# Mutating a minibinder against a Nitrososphaera CDC48-subfamily ATPase

The surface covered by this binder consisted of strand residues with greasy and aromatic side chains, bordered by loops rich in glutamine, asparagine and serine, with a few tyrosines and arginines. It belongs to a CDC48-subfamily AAA ATPase from Nitrososphaera.

Target sequence: MSENRISRRVVESYGRNKEQKLAFLEDSDIQLLGLNQQQQDCLVITGKRKASAWAYSMRYSNNSSQNGIGLDAAMRNIADVSIGDTVVIEKVTPLAGERVILKPVEEIIPGISARVMEYVPFAIKDNPLAVGERIWYSFDGTTFVFDVADVQPKNASAIVVSKNTKFAVG

Starting minibinder, 75 residues: MSEEEIEEFKKEIRAVLKQIKEDGIPLNRAKILIEQFLYEKAEEYGVSYEEVENILKEVLEEDSEFAQYREDWKN

Structure prediction before any mutation:
């Protein structure tokens, strides 16, 4: 029996691939969610905030836990969770991202906003992104924080960011 | 890393590569998984990513079974 949505405890995932958003699941959960390891299937992970990640089996990871979802420190920060917290996990087929509308968490000078929007797509290229997710981007010694307010195509639970994905402040 | 740690790590590398190959993981996704594995081991052994990466390269050159992965790690 396949389920689209489950709850799992957050466990440690050591070693961080700074270019990729990854989440690791036990093989039983891979099967339960109907994830395909020959395709790069996506999860939307809901803690205090939403996060999105590529799903992989724990069999390829040095993760010692078998009863949870493996998230590294960066992913735990995105979802605003700690090890031992419970998250809701949903399999999502992401669409090619056409547009992303970001809302600054704190007010930003418009000229700086335009420059930041030029670089943000490259920082998260080839990764999933979901509405409600938070993005930290550091430029010239300053860290900018944005919430994903909306994405296109409409009704996408998650999109994949590419060099062709247009970012705007809304 | 000691010689003993390196030989044990090489066994772990071979096991992970074999699992990835047997599961039919496409090369572009395999690279991501192998990189993640290396980051995990670098942290575990307390060494640089470059050090564990060089040991992976040694395994790839030693074992023709994993020749398909060599291109992504050529210097």
């Amino acid at each position: 029996m396949s389920e689209n949505r489950i709850s799992r405890r957050v466990v440690e995932s050591y070693g961080r691939n700074k270019e990729q958003k990854l989440a690791f699941l036990e093989d039983s959960d891979i099967q339960l969610l109907g994830l395909n390891q020959q395709q790069q299937d996506c999860l939307v992970i809901t803690g205090k905030r939403k996060a999105s990640a590529w799903a992989y089996s724990m069999r390829y990871s040095n993760n010692s836990s078998q009863n949870g979802i493996g998230l590294d420190a960066a992913m735990r920060n995105i979802a605003d969770v700690s090890i031992g917290d419970t998250v809701v996990i949903e399999k999502v087929t992401p669409l090619a991202g056409e547009r992303v509308i970001l809302k600054p968490v704190e007010e930003i000078i418009p000229g700086i906003s335009a420059r930041v929007m030029e670089y943000v797509p490259f920082a998260i290229k080839d990764n999933p992104l979901a509405v409600g997710e938070r993005i930290w981007y550091s430029f010239d010694g300053t860290t900018f924080v944005f919430d994903v307010a909306d994405v296109q195509p409409k009704n996408a639970s998650a999109i994949v960011v590419s060099k062709n994905t247009k970012f705007a402040v809304g | 890393m000691s010689e003993e740690e390196i030989e044990e790590f090489k066994k772990e590398i071979r096991a992970v590569l074999k699992q990835i190959k047997e599961d039919g993981i496409p090369l572009n996704r395999a690279k991501i998984l192998i990189e993640q594995f290396l980051y995990e081991k670098a942290e575990e052994y307390g060494v640089s990513y470059e050090e564990v990466e060089n040991i992976l390269k040694e395994v790839l050159e030693e074992d023709s079974e994993f020749a398909q992965y060599r291109e992504d790690w050529k210097n």

The binder's first helix and following loop lay against the target's Gln37, Gln38, Arg59 and Tyr60. Its second helix crossed target Leu22, Phe24 and Tyr56 and reached the loops around Tyr14 and Asn62.

Each design was made from the best so far, called the template, and compared with it. All structures and binding effects here are computed estimates, which experiments would still have to confirm.

## Design 1

Mutating isoleucine 25 to tryptophan and glutamate 40 to serine was predicted to destabilize the complex. No reliable binding mode emerged. Binder Ile25 had rested against target Gln37 and Tyr60, while Glu40 had hydrogen-bonded to target Ser61 and the Asn62 backbone. Tryptophan may have been too bulky, or serine too short.

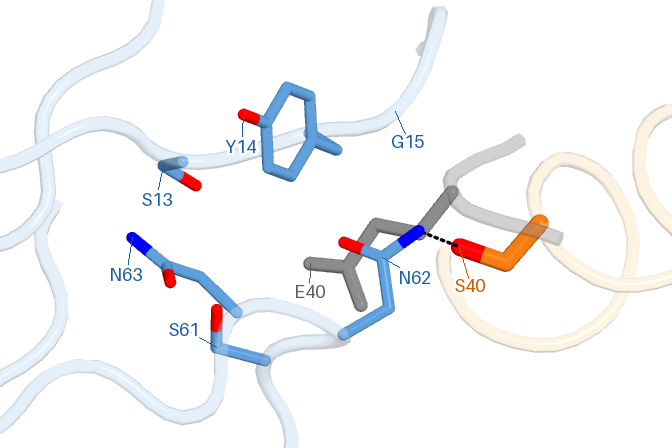
Glutamate 40 to serine near target Tyr14, Ser61 and Asn62, with the old side chain gray, the new one orange and target residues blue. Throughout, dashed lines are the polar contacts of just the one model drawn; the text counts only contacts that most of the models share.

## Design 2

With glycine 24 to serine and phenylalanine 37 to valine, predicted binding was reduced. Ser24 made fuller contact with target Gln38, and position 37 still only grazed target Tyr60. Elsewhere, binder Asp23 stopped packing against Tyr60 and Glu40 lost its hydrogen bond to target Ser61, suggesting a shifted fit.

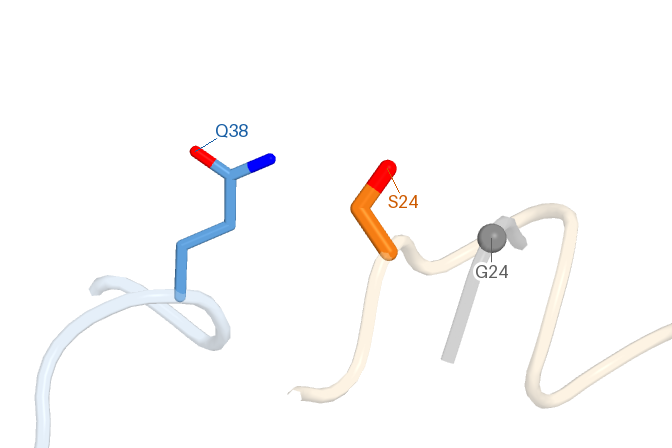
Glycine 24 to serine beside target Gln38.

## Design 3

Isoleucine 25 to leucine, paired with arginine 29 to phenylalanine, made the modelled interaction much weaker and left the binder's placement uncertain. Binder Arg29 had lain against target Gln39 and Gln40, polar neighbours to which phenylalanine offers no side-chain hydrogen bonds. Reshaping position 25 could also have contributed.

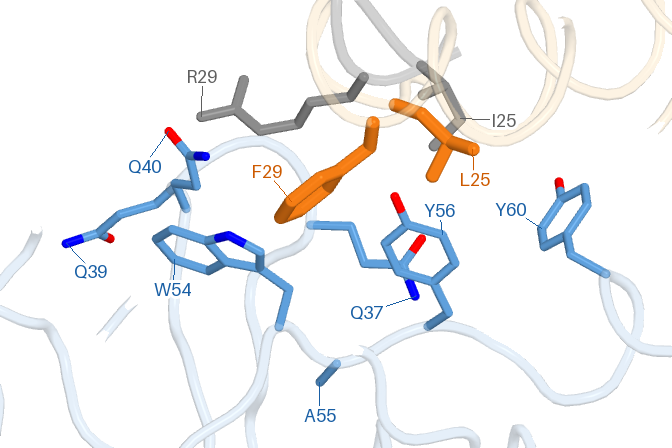
Arginine 29 to phenylalanine and isoleucine 25 to leucine, with target Gln37, Gln39, Gln40 and Tyr60.

## Design 4

Glutamine 19 to arginine and glutamine 36 to histidine were together predicted to stabilize the complex. Arg19 kept the packing against target Arg59 and Tyr60 and added a hydrogen bond to the Arg59 backbone, despite the neighbouring positive charges. His36 preserved glutamine's hydrogen bond to the target's Tyr14 backbone and its contact with Leu22 and Phe24. This became the template.

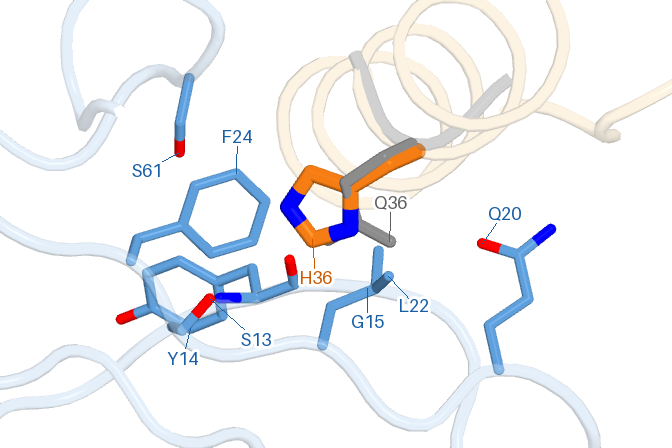
Glutamine 36 to histidine near target Tyr14, Leu22 and Phe24.

## Design 5

Predicted binding improved with arginine 19 to proline and lysine 41 to glutamate. Pro19 still touched target Arg59 and Tyr60, shedding both the hydrogen bond and the charge repulsion. Glu41 hydrogen-bonded to target Asn62, which lysine had only brushed, plausibly because a carboxylate readily accepts a bond from an amide. Binder Val16 also reached Tyr60. Both mutations were carried forward.

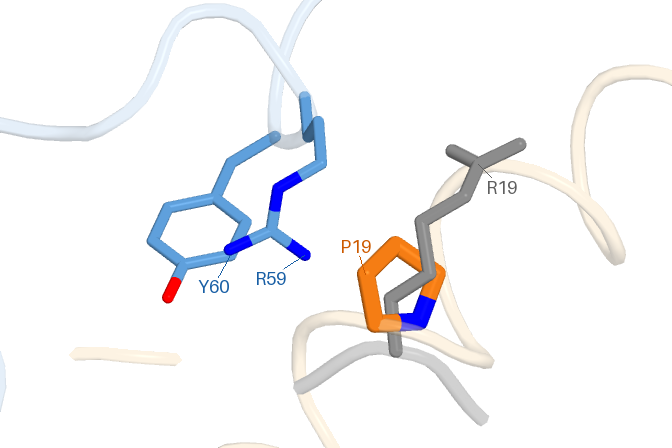
Arginine 19 to proline beside target Arg59 and Tyr60.

## Design 6

Changing aspartate 23 to tyrosine and glutamate 41 to tyrosine was predicted to be very harmful. The model gave no dependable complex. Binder Asp23 had formed a salt bridge with target Arg59 and a hydrogen bond with Tyr60, and Glu41 had bonded to target Asn62. Large neutral rings probably could not stand in for these carboxylates.

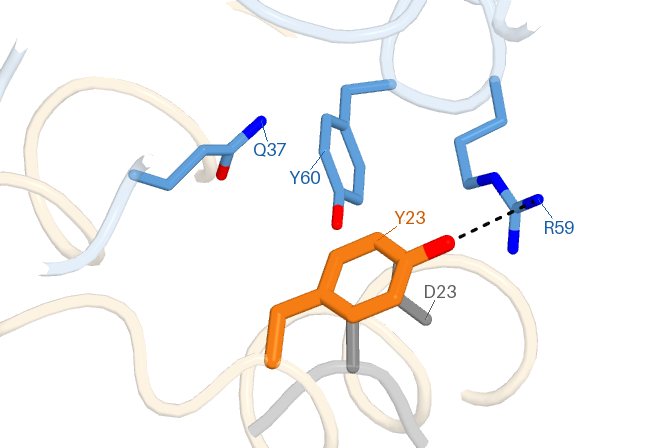
Aspartate 23 to tyrosine near target Gln37, Arg59 and Tyr60.

## Design 7

The modelled interaction got weaker with glycine 24 to serine and isoleucine 32 to threonine. Ser24 hardly met target Gln38, and binder Val16 slipped off target Tyr60. Thr32 kept isoleucine's partners, target Gln20 and Leu22, but a smaller, more polar side chain may have covered the leucine less well. Serine 24 had now featured in two setbacks, though never alone.

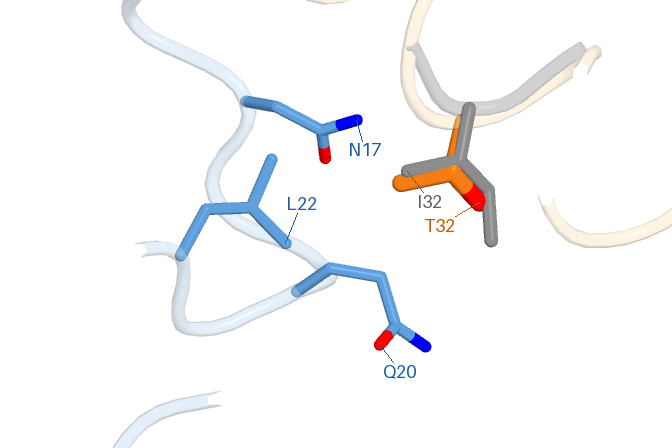
Isoleucine 32 to threonine near target Gln20 and Leu22.

## Design 8

Proline 19 to arginine with isoleucine 32 to leucine was predicted to destabilize the complex. Arg19 regained its bond to the target's Arg59 backbone. Leu32, however, traded packing against target Gln20 and Leu22 for a bond from its own backbone to Gln20, and binder Val16 and Asp23 no longer packed against target Tyr60. Isoleucine's branching may have fitted better.

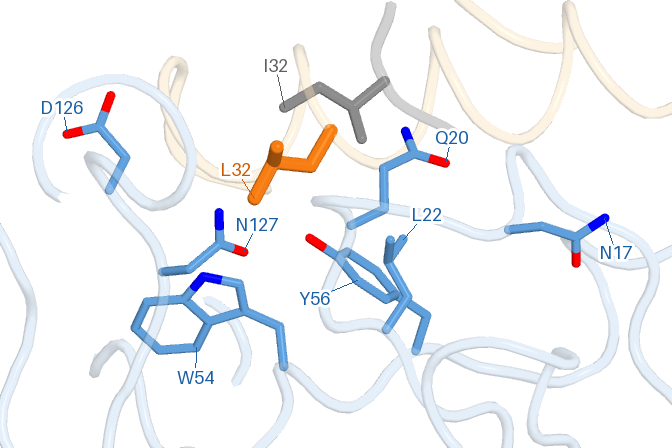
Isoleucine 32 to leucine near target Gln20, Leu22 and Tyr56.

## Design 9

Leucine 33 to alanine and glutamate 43 to histidine were predicted to be helpful as a pair. Ala33 gave up target Phe24 but kept Tyr56 and Tyr60, while His43 settled against target Tyr14, which glutamate had scarcely reached. Binder Ile32 and Arg29 gained contacts with Tyr56, so the smaller residue may have let the helix sit closer. This was the new template.

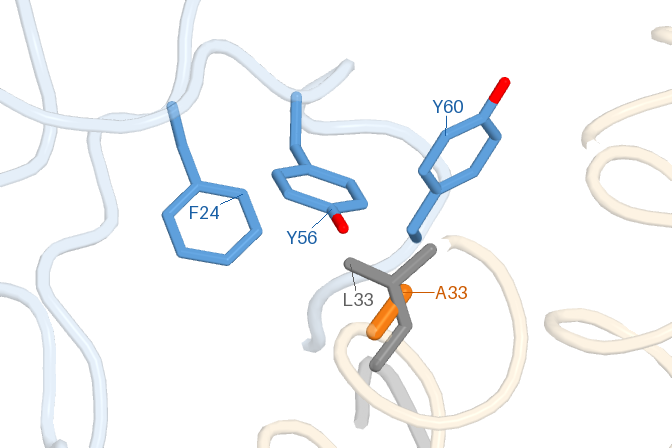
Leucine 33 to alanine among target Phe24, Tyr56 and Tyr60.

## Design 10

Mutating aspartate 23 to glutamate and isoleucine 32 to methionine reduced predicted binding. Glu23 retained the links to target Arg59 and Tyr60, but its backbone lost the hydrogen bond to Gln38. Met32 exchanged target Tyr56 for Asp126, and binder Ala33 left Tyr60. The longer side chains may have nudged the binder away from the tyrosines.

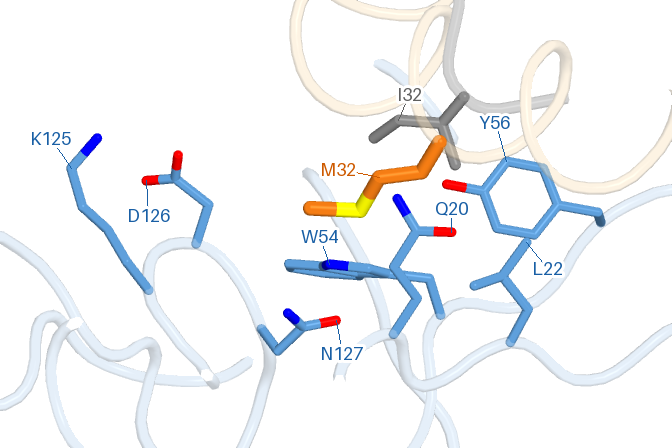
Isoleucine 32 to methionine with target Gln20, Leu22, Tyr56 and Asp126.

## Design 11

Predicted binding fell sharply with glutamate 40 to leucine and glutamate 44 to aspartate. Leu40 touched only target Tyr14, having no polar tip to bond with Ser61 or the Asn62 backbone. The shorter Asp44 lost its bond to Asn62, and binder His43 came off Tyr14. These loops appeared to need polar groups with enough reach.

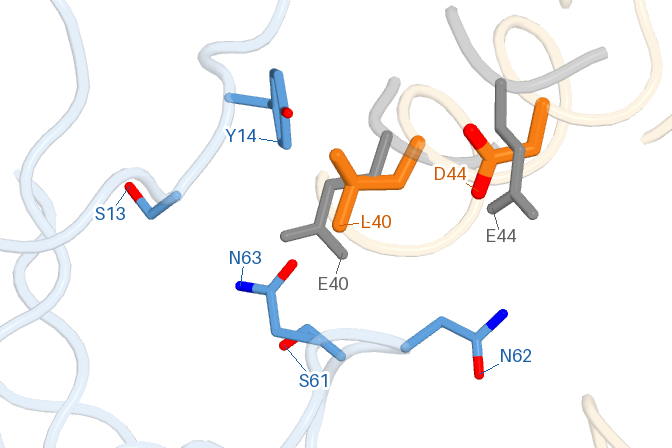
Glutamate 40 to leucine and glutamate 44 to aspartate near target Tyr14, Ser61 and Asn62.

## Design 12

Aspartate 23 to glutamate combined with alanine 33 to glutamate gave a weaker modelled interaction. Glu33 kept both tyrosine contacts, bonded to the target's Ser57 backbone and formed a salt bridge with Arg59. Glu23, though, held no lasting contact, and binder Ile25 left target Tyr60. The new salt bridge apparently did not repay the loss of Asp23's network.

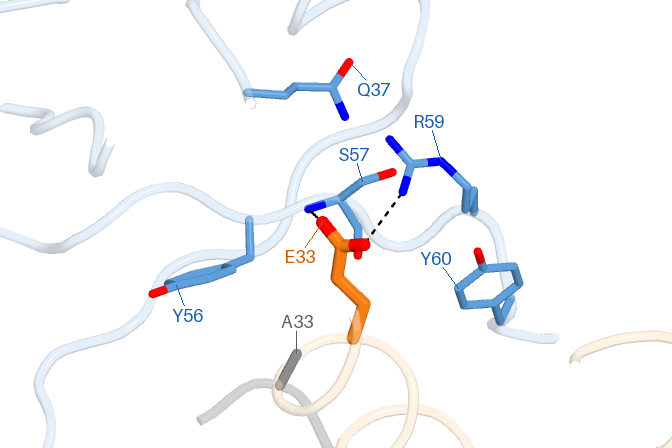
Alanine 33 to glutamate with target Tyr56, Ser57, Arg59 and Tyr60.

## Design 13

Alanine 33 to phenylalanine and glutamate 41 to aspartate were predicted to destabilize the complex severely, and no trustworthy arrangement was found. A rigid ring may have crowded target Tyr56 and Tyr60 where alanine had fitted, or aspartate may have fallen short of target Asn62.

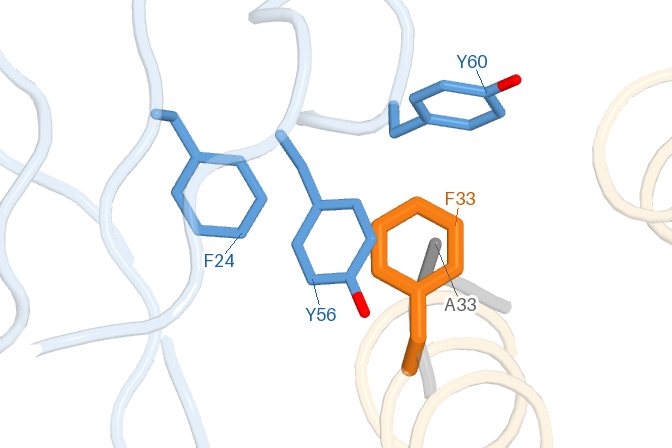
Alanine 33 to phenylalanine among target Phe24, Tyr56 and Tyr60.

## Design 14

On its own, aspartate 23 to glutamate was predicted to be very harmful. The binder no longer docked convincingly. Since the charge was the same, aspartate's shorter length probably mattered for engaging target Gln38, Arg59 and Tyr60 together. The contacts did not explain why this mutation cost less with a partner in designs 10 and 12.

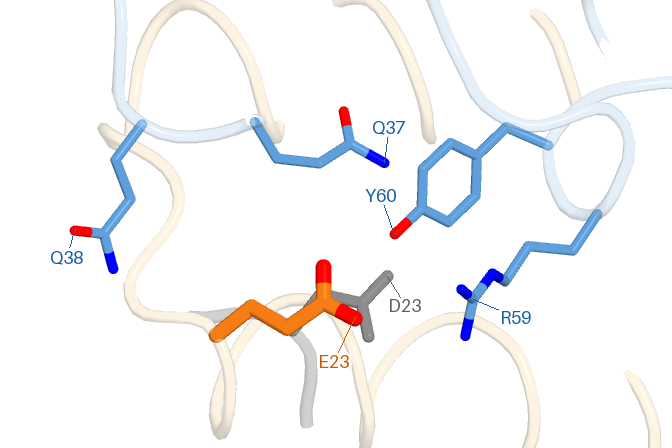
Aspartate 23 to glutamate near target Gln38, Arg59 and Tyr60.

## Design 15

With isoleucine 20 to glutamine and phenylalanine 37 to asparagine, the modelled interaction became far weaker and its geometry unreliable. In the template, Ile20 had leaned on target Tyr60, and Phe37 on target Ser61 and Asn62. Both mutations replaced hydrophobic surface with an amide, which might also have loosened the binder's own fold.

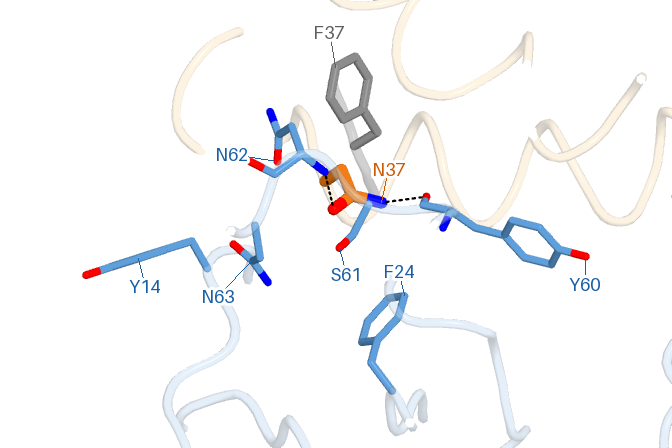
Phenylalanine 37 to asparagine near target Tyr60, Ser61 and Asn62.

## Design 16

Arginine 29 to lysine left predicted binding essentially unchanged. Lys29 kept the contacts with target Gln40 and Tyr56 and the bond to the Gln37 backbone, while swapping the backbone of Ala55 for that of Gln39. Binder Glu40 lost its bond to target Ser61. Either long, positive hydrogen-bond donor seemed adequate, and the template kept arginine.

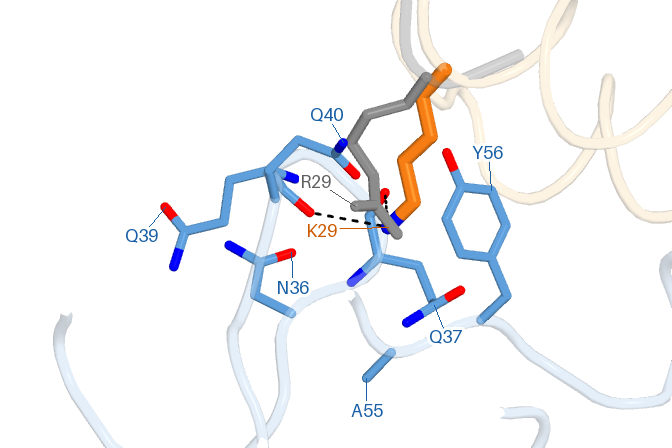
Arginine 29 to lysine with target Gln37, Gln39, Gln40, Ala55 and Tyr56.

## Design 17

Proline 19 to arginine, made alone, improved predicted binding and was kept. Arg19 maintained the packing against target Arg59 and Tyr60 and bonded to the Arg59 backbone, apparently outweighing the like charges. Arginine also suits a helix better than proline. Binder Arg29 gained contacts with target Gln39, and Glu40 a backbone bond with target Tyr14. In hindsight, Glu41 probably drove design 5's gain and Leu32 design 8's loss, although those templates differed.

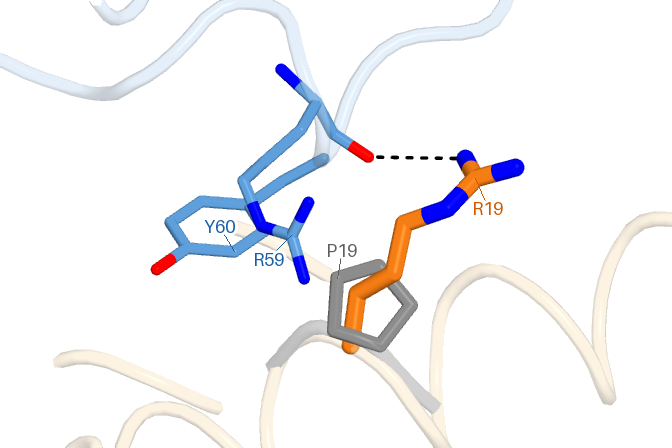
Proline 19 to arginine beside target Arg59 and Tyr60.

## The final binder and what the target wants

Design 17 was the best overall, with a confidently modelled interface and predicted binding far above the start. It carried Arg19, Ala33, His36, Glu41 and His43.

Final sequence: MSEEEIEEFKKEIRAVLKRIKEDGIPLNRAKIAIEHFLYEEAHEYGVSYEEVENILKEVLEEDSEFAQYREDWKN

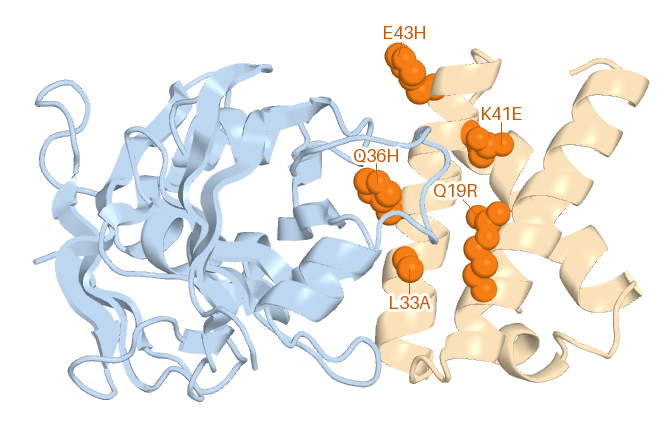
The final complex, with the target pale blue, the binder pale orange and side chains that differ from the start as orange spheres.

Around target Arg59 and Tyr60, the predictions favored aspartate at binder position 23 and arginine over proline at 19, both supported by single mutations. Hydrophobic Val16, Ile20 and Ile25 completed the cover on Tyr60. The target's glutamine-rich loop suited a long, positive donor at 29, either arginine or lysine.

Other preferences came from paired mutations and were less certain. Over the target's strands, the predictions favored isoleucine at binder position 32, a small residue at 33 and histidine at 36. By the target's Tyr14 and Asn62 loops, they favored phenylalanine at 37, glutamates at 40 and 41, and histidine at 43.

The clearest thing to avoid was lengthening Asp23, even to glutamate. Predicted binding also suffered in designs that put aromatic rings at binder positions 23, 25, 29, 33 or 41, replaced Gly24 or Ile32, made Ile20 and Phe37 polar, or shortened or removed the glutamates facing target Asn62.